Client: Which surface of the target does this nanobody cover?

Consultant: It covers a face of a DUF402 domain-containing protein from Halobacteria, built mostly of strands, with loops and helices contributing. Tyrosines and aliphatic side chains lie there alongside charged ones. All the structures and binding outcomes here are computed, not measured.

Client: The target sequence is: MVGQFGPAVEDSVGIGHGKPDGRRIDLGPGSVTDVDGETVTVERELSGGGSYDALGVPKREGDVATTKFREGRWWYPTVYRGADGERRGTYVNVCTPLEVFPDEVRYVDLHVDVIKQADGTVERVDDDELDDAVEAGLVGEQLAAKARSVAAAVESAL

The starting binder is: EVQLVESGGGLVQPGGSLRLSCAASGFPLYSYSMSWVRQAPGKGLEWVATILWYHGLIDYVDSVKGRFTISRDNAKKSLYLQMNSLRAEDTAVYYCAKNKYNGNTYDYRGQGTLVTVSS

In silico complex, binder last:
Amino acid sequence: MVGQFGPAVEDSVGIGHGKPDGRRIDLGPGSVTDVDGETVTVERELSGGGSYDALGVPKREGDVATTKFREGRWWYPTVYRGADGERRGTYVNVCTPLEVFPDEVRYVDLHVDVIKQADGTVERVDDDELDDAVEAGLVGEQLAAKARSVAAAVESAL
Amino acid sequence: EVQLVESGGGLVQPGGSLRLSCAASGFPLYSYSMSWVRQAPGKGLEWVATILWYHGLIDYVDSVKGRFTISRDNAKKSLYLQMNSLRAEDTAVYYCAKNKYNGNTYDYRGQGTLVTVSS
């Protein structure tokens, strides 16, 4: 089953980013550059002249975002790199189990994120956003506990 | 409920700088993409800059790249536009806008602040 019904290398895929309040945002399209078992690697080219506010560094022409989506995983990493291969940093989203389809990846974001700066500094952010979602009844306590557990594991492993 | 209040506009000579501020209330600023848009006299709205909720990615219209800087201070619930090397064509009313999602679709904007670049 793996790979038979998923996207293929050079396919264009959507990234269906769900929020706990029911909004759904397509972050795609991205290009599939690799398929390895249950993991699909997706690249998105970025426009230059801006910045990565969360990473605190400039964004330059030729920068790319490389994201690895593994079916069923509760998190996904995005590595931002320059055209020269220099790492800008890594951003890890904690989410509901990833669903990989031929034309899109779907999940619901759980707010807590882990950031690894270019210098290797690791920071966990946005716990307050998850807390707000729980208080609002948008994320249940069991799901929030899972999200925090996943974030802690990711934080330790980076 | 949602309120966006721009300030910091004024008269400035070409080559000068201004910093625009936008006080935001009624929503969690960090959860939404935010944009600056502008309207020159007798023209339509032009998108200027956006800071995305997703990973804080920032983009600008080509004509302002390298001169303008959008930033956000979540603690102060404020959005900023630092404008350097101003040109006559930057003359416009500048609006702070709350995006519905990625792109140029907005559900709220403020009253605007006038920037005039003139000798």
């Amino acid at each position: 089953m793996v790979g038979q019904f998923g996207p293929a290398v050079e396919d264009s895929v959507g990234i269906g980013h769900g929020k706990p309040d029911g909004r759904r945002i397509d972050l795609g399209p991205g290009s599939v550059t690799d398929v390895d078992g249950e993991t699909v690697t997706v690249e998105r080219e970025l426009s230059g002249g801006g910045s990565y506010d969360a990473l605190g560094v400039p964004k330059r022409e030729g920068d790319v975002a490389t994201t690895k989506f593994r079916e069923g995983r509760w998190w996904y990493p995005t590595v931002y790199r320059g055209a020269d291969g220099e790492r800008r940093g890594t951003y890890v989203n904690v989410c509901t189990p990833l669903e990989v389809f031929p034309d899109e990846v779907r999940y619901v974001d759980l707010h807590v994120d882990v950031i690894k700066q270019a210098d290797g500094t690791v920071e966990r952010v946005d716990d307050d956003e998850l807390d707000d979602a729980v208080e609002a009844g948008l994320v249940g306590e069991q799901l929030a506990a899972k999200a925090r557990s996943v974030a802690a594991a990711v934080e330790s492993a980076l | 409920e949602v309120q966006l209040v721009e300030s910091g506009g004024g008269l400035v000579q070409p080559g000068g700088s201004l910093r625009l501020s936008c006080a935001a209330s009624g929503f969690p600023l960090y959860s939404y993409s935010m944009s600056w848009v502008r309207q020159a006299p007798g023209k339509g709205l032009e998108w200027v800059a956006t800071i995305l909720w997703y990973h804080g990615l920032i983009d600008y219209v080509d004509s302002v790249k390298g001169r303008f800087t959008i930033s956000r201070d979540n603690a102060k619930k404020s959005l900023y536009l630092q404008m350097n090397s101003l040109r006559a064509e930057d003359t416009a009313v500048y609006y702070c806008a709350k995006n519905k999602y990625n792109g140029n679709t907005y559900d709220y904007r403020g009253q605007g602040t006038l920037v005039t670049v003139s000798s």

Imagine a variant that differs from this starting reference only by L57F. How would its affinity compare?

Consultant: The binder's Leu57, in CDR2, rests against the target's Tyr52 and Tyr80. Predicted affinity is lower than the reference's. The variant has no reliable bound structure, but a rigid ring may be too bulky for that space.

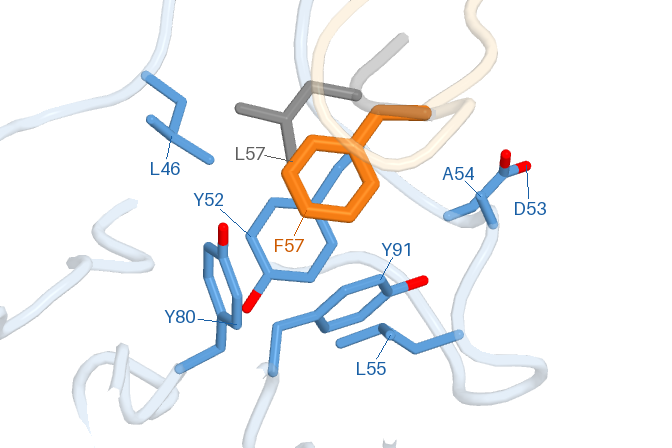
L57F is shown with the old side chain gray, the new one orange, and target residues including Tyr52, Tyr80 and Tyr91 blue. The close-ups each come from a single predicted structure, whose polar contacts are dashed; the text follows the consensus of the predictions, so the two can differ.

Client: How does I58N alter the way the binder recognises the target?

Consultant: Ile58 in CDR2 pairs its backbone with the target's Ser51, touches Ser51 and Asp53, and makes a backbone hydrogen bond to the target's Lys59. Recognition is predicted to worsen. The new contacts are uncertain; perhaps asparagine shelters the backbone pairing less well than a branched hydrocarbon.

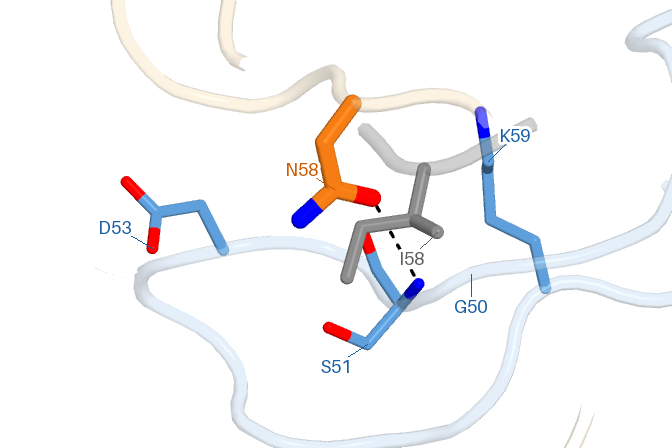
I58N appears beside target Gly50, Ser51, Asp53 and Lys59.

Client: Tell me whether H55L affects binding.

Consultant: His55 in CDR2 hydrogen-bonds to the target's Tyr80 and Asn93 and lies against Tyr80 and Tyr91. The substitution seems to matter: predicted binding weakens. No dependable placement emerges, but leucine's side chain cannot form those hydrogen bonds, which is a likely cause.

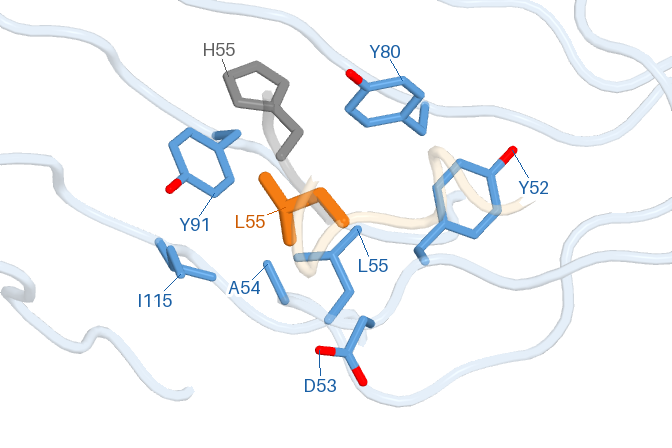
H55L is laid onto the reference pose near target Tyr52, Tyr80 and Tyr91.

Client: Suppose the only change is I58D. How does affinity compare?

Consultant: This again replaces the isoleucine lying against the target's Ser51 and Asp53. Affinity is expected to be lower. The geometry is unresolved, though aspartate would give up nonpolar contact and might be repelled by Asp53.

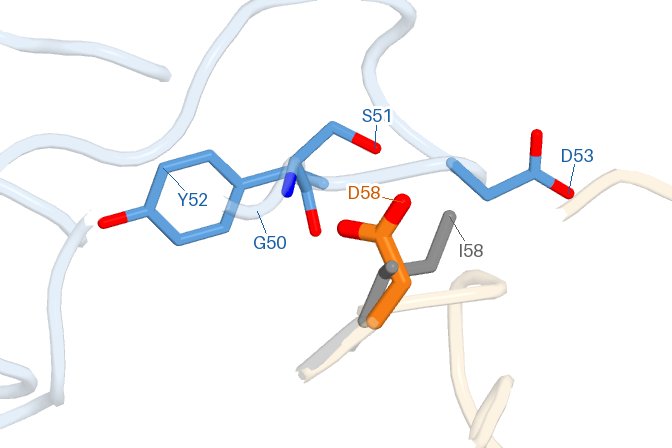
I58D is overlaid on the reference pose beside target Ser51 and Asp53.

Client: What does L57T do to recognition?

Consultant: It removes the leucine touching the target's Tyr52 and Tyr80, and modelled recognition worsens. Where threonine would sit is unclear. Being shorter and partly polar, it probably covers those rings less well.

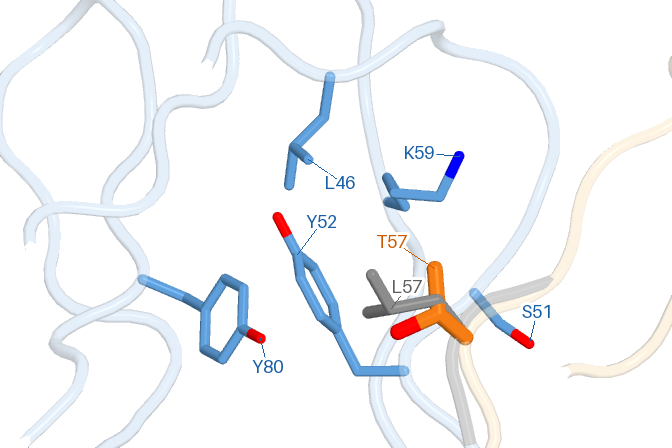
L57T is placed on the reference pose near target Tyr52, Lys59 and Tyr80.

Client: Does Y101M affect binding?

Consultant: The binder's Tyr101, in CDR3, only grazes the target's Ile25. Binding appears to weaken in the prediction. There is no trustworthy structure for this variant, and such a faint original contact does not explain the loss.

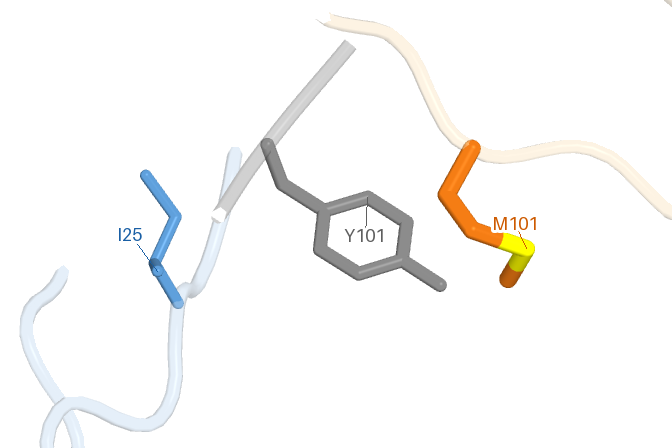
Y101M is laid onto the reference pose next to target Ile25.

Client: Picture the reference with just L57G. Where would its affinity stand?

Consultant: The side chain that meets the target's Tyr52 and Tyr80 disappears entirely. Computed affinity is lower than the reference's. The binder cannot be placed with confidence, but glycine plausibly leaves a gap and loosens CDR2.

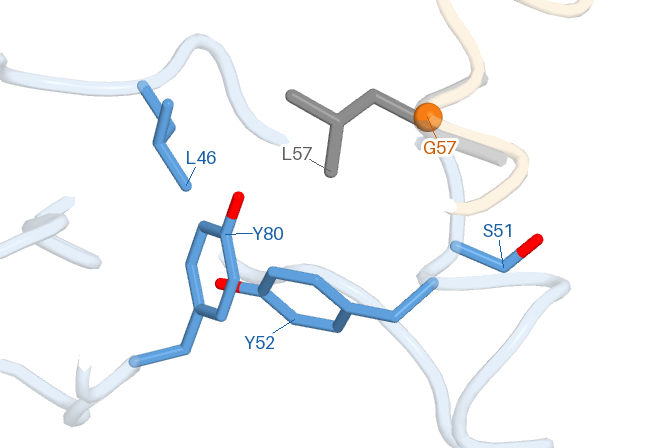
L57G is overlaid on the reference pose near target Leu46, Tyr52 and Tyr80.

Client: How does L57V change recognition?

Consultant: Valine replaces the same leucine against the target's Tyr52 and Tyr80. Predicted recognition worsens. The new contacts are uncertain, but being nonpolar seems insufficient here; with one carbon fewer, valine may lack the reach.

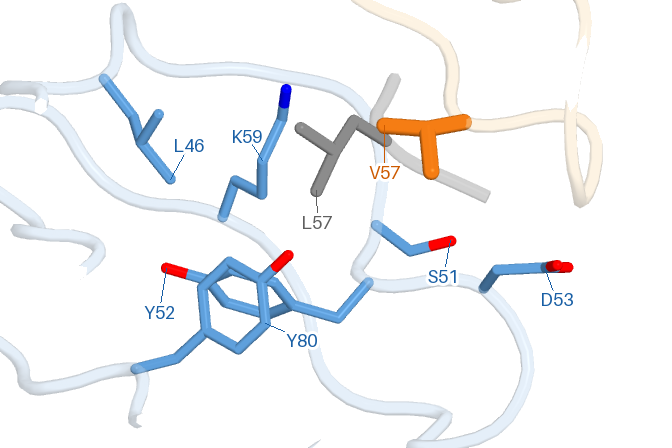
L57V appears with target Leu46, Tyr52, Lys59 and Tyr80.

Client: Tell me whether Y54H makes a difference to binding.

Consultant: Tyr54 in CDR2 leans on the target's His17 and Leu27 and hydrogen-bonds to its Tyr76. The change seems to register: modelled binding weakens. Without a reliable pose, I can only infer that the smaller ring struggles to span both the packing site and the hydrogen-bond partner.

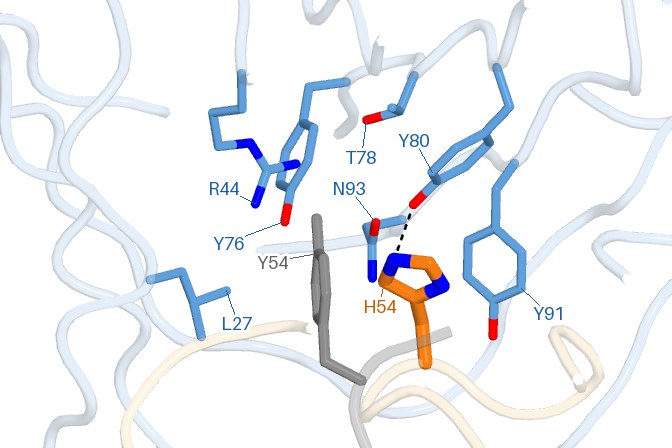
Y54H is shown among target Leu27, Arg44, Tyr76 and Tyr80.

Client: Imagine L57I as the sole substitution. How would affinity compare?

Consultant: The leucine touching the target's Tyr52 and Tyr80 becomes its isomer. Predicted affinity is far higher, and this variant becomes the reference. Ile57 keeps the Tyr80 contact and meets the target's Lys59 in place of Tyr52. Branching next to the backbone may favor the extended shape of this stretch. Valine and threonine branch there too and fare worse, so the gain probably needs both that shape and leucine's nonpolar bulk.

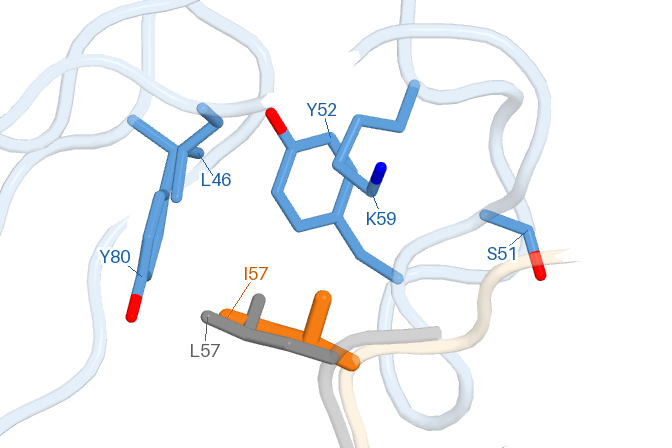
L57I appears beside target Tyr52, Lys59 and Tyr80.

Client: With Ile57 carried forward, how does W53V alter recognition?

Consultant: In this reference, Trp53 of CDR2 covers the target's His17, Ile25 and Leu27. Recognition is predicted to stay about the same, and the reference keeps tryptophan. Val53 merely brushes Ile25, and the binder's Tyr32 loses a hydrogen bond to the target's Arg23. The contacts do not explain this tolerance; the large ring may contribute less than its footprint suggests.

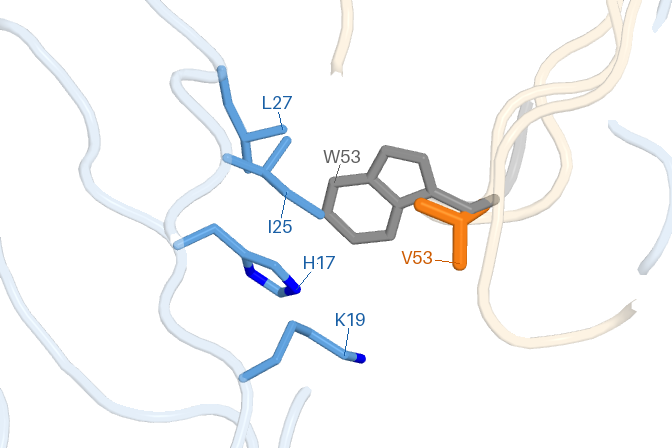
W53V is shown with target His17, Lys19, Ile25 and Leu27.

Client: Does G56H affect how the binder binds?

Consultant: The binder's Gly56, in CDR2, shares a backbone-to-backbone hydrogen bond with the target's Asp53. There does seem to be an effect: predicted binding weakens sharply. No convincing complex emerges. A side chain may crowd this close approach, or the loop may need backbone angles that suit glycine.

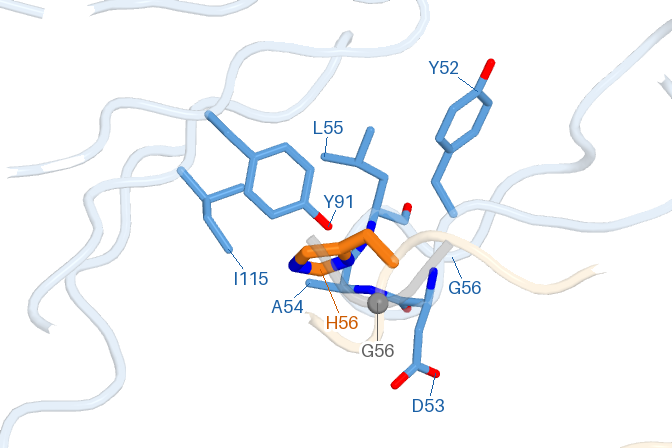
G56H is laid onto the reference pose near target Asp53, Leu55 and Tyr91.

Client: If a variant differs only by Y101F, how does its affinity compare?

Consultant: The binder's Tyr101 now sits against the target's Ile25. Computed affinity is far lower than the reference's. The bound arrangement is uncertain, and the Ile25 contact does not account for the drop. Since only a hydroxyl is removed and methionine also loses, this position may prefer a polar group.

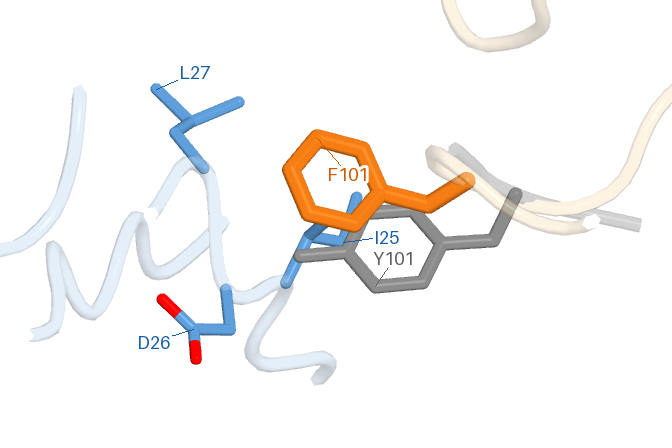
Y101F is overlaid on the reference pose beside target Ile25, Asp26 and Leu27.

Client: How does I58N alter recognition now that Ile57 is its neighbour?

Consultant: The binder's Ile58 still pairs with the backbone of the target's Ser51 and touches Asp53. Modelled recognition becomes much worse. Again the contacts are unresolved, but losses in both backgrounds, together with the aspartate result, suggest that this stretch needs nonpolar support.

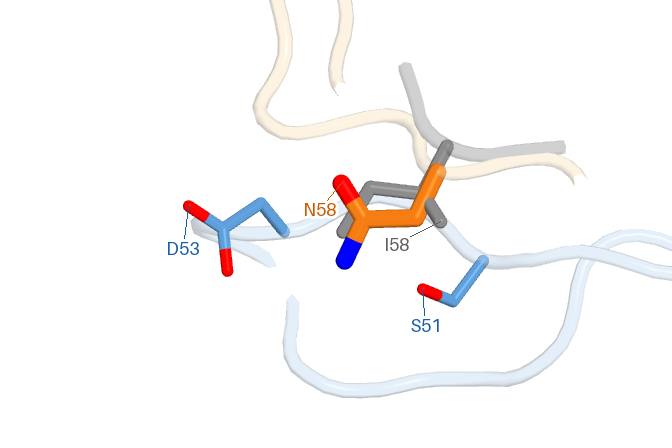
I58N is placed on the reference pose next to target Ser51 and Asp53.

Client: Tell me whether Y54Q affects binding.

Consultant: The binder's Tyr54 retains its contacts with the target's His17 and Leu27 and its hydrogen bond to Tyr76. Binding is expected to weaken greatly. Glutamine's position is in doubt. It can form hydrogen bonds, but presumably cannot replace a broad ring holding a hydroxyl at a set distance.

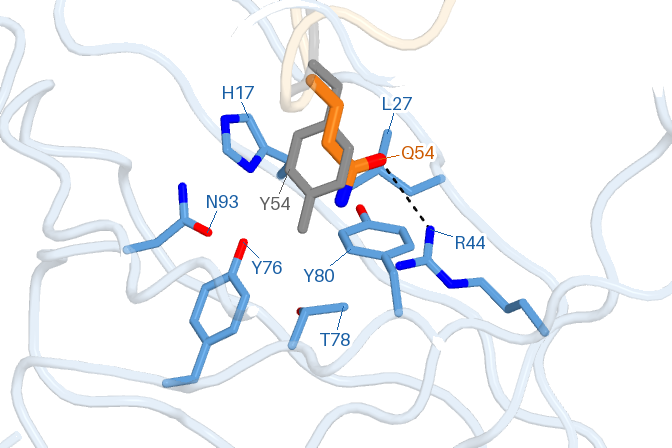
Y54Q appears among target His17, Leu27 and Tyr76.

Client: And with Y54L alone, how would affinity compare?

Consultant: The same tyrosine is taken from the target's His17, Leu27 and Tyr76. Predicted affinity is far lower. There is no firm structure to inspect, but leucine offers nonpolar surface without a hydrogen-bonding group. With histidine and glutamine also losing, tyrosine's ring, length and hydroxyl probably work together.

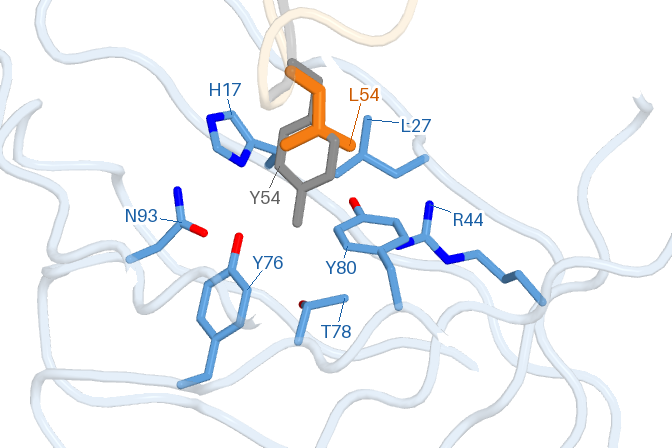
Y54L is shown near target His17, Leu27 and Tyr76.

Client: What does Y101D do to recognition?

Consultant: It replaces the CDR3 tyrosine resting on the target's Ile25. Predicted recognition improves, and this variant becomes the reference. Asp101 keeps contact with Ile25 and adds a salt bridge to the target's Arg23. That charge pairing is the likely gain, and neither methionine nor phenylalanine can offer it.

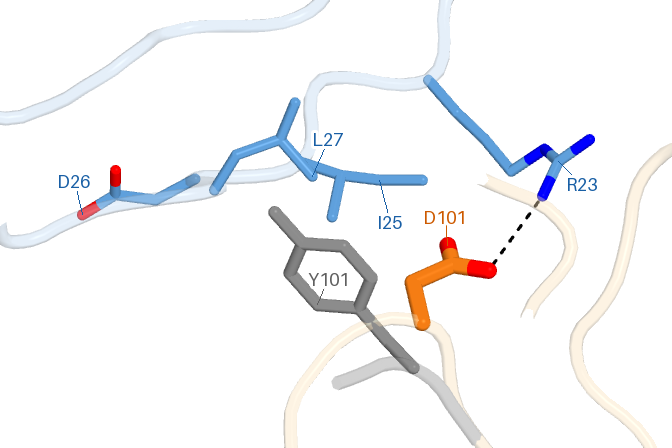
Y101D appears with target Arg23, Ile25, Asp26 and Leu27.

Client: Which design ranks best overall?

Consultant: L57I+Y101D, whose predicted binding is far better than the starting binder's, although its modelled interface is only moderately certain. Its sequence is: EVQLVESGGGLVQPGGSLRLSCAASGFPLYSYSMSWVRQAPGKGLEWVATILWYHGIIDYVDSVKGRFTISRDNAKKSLYLQMNSLRAEDTAVYYCAKNKDNGNTYDYRGQGTLVTVSS

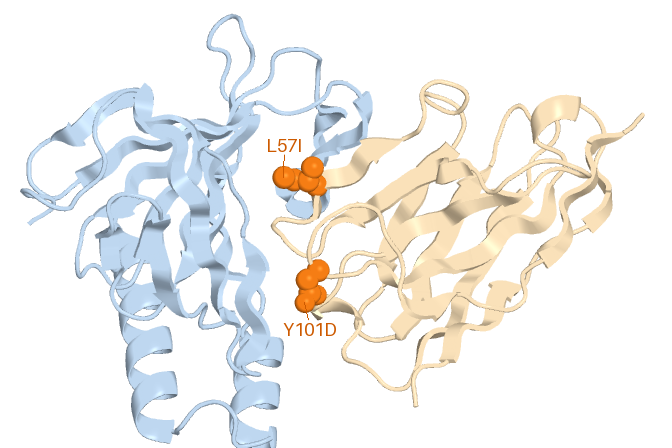
The whole final complex shows the target in pale blue and the binder in pale orange, with the L57I+Y101D side chains as orange spheres.

Client: So what does this target want from a binder?

Consultant: The predictions favor an interface carried by CDR2. They favor tyrosine at 54, reaching the target's His17, Leu27 and Tyr76, and histidine at 55, hydrogen-bonding to its Tyr80 and Asn93. Glycine at 56 and isoleucine at 58 pair with the target's backbone, while isoleucine at 57 fits against its Tyr80 and Lys59. In CDR3, they favor aspartate at 101, facing the target's Arg23, which the binder's Ser31 and Tyr32 also engage. The binder's Asp59 forms a salt bridge with the target's Lys59, but no variant tests its importance, and binder position 53 tolerates valine despite the lost contacts.

On the binder, the predictions argue against smaller or aromatic side chains at 57, asparagine or aspartate at 58, added bulk at 56, purely nonpolar replacements at 55 or 101, and substitutes at 54 that supply only part of tyrosine's chemistry.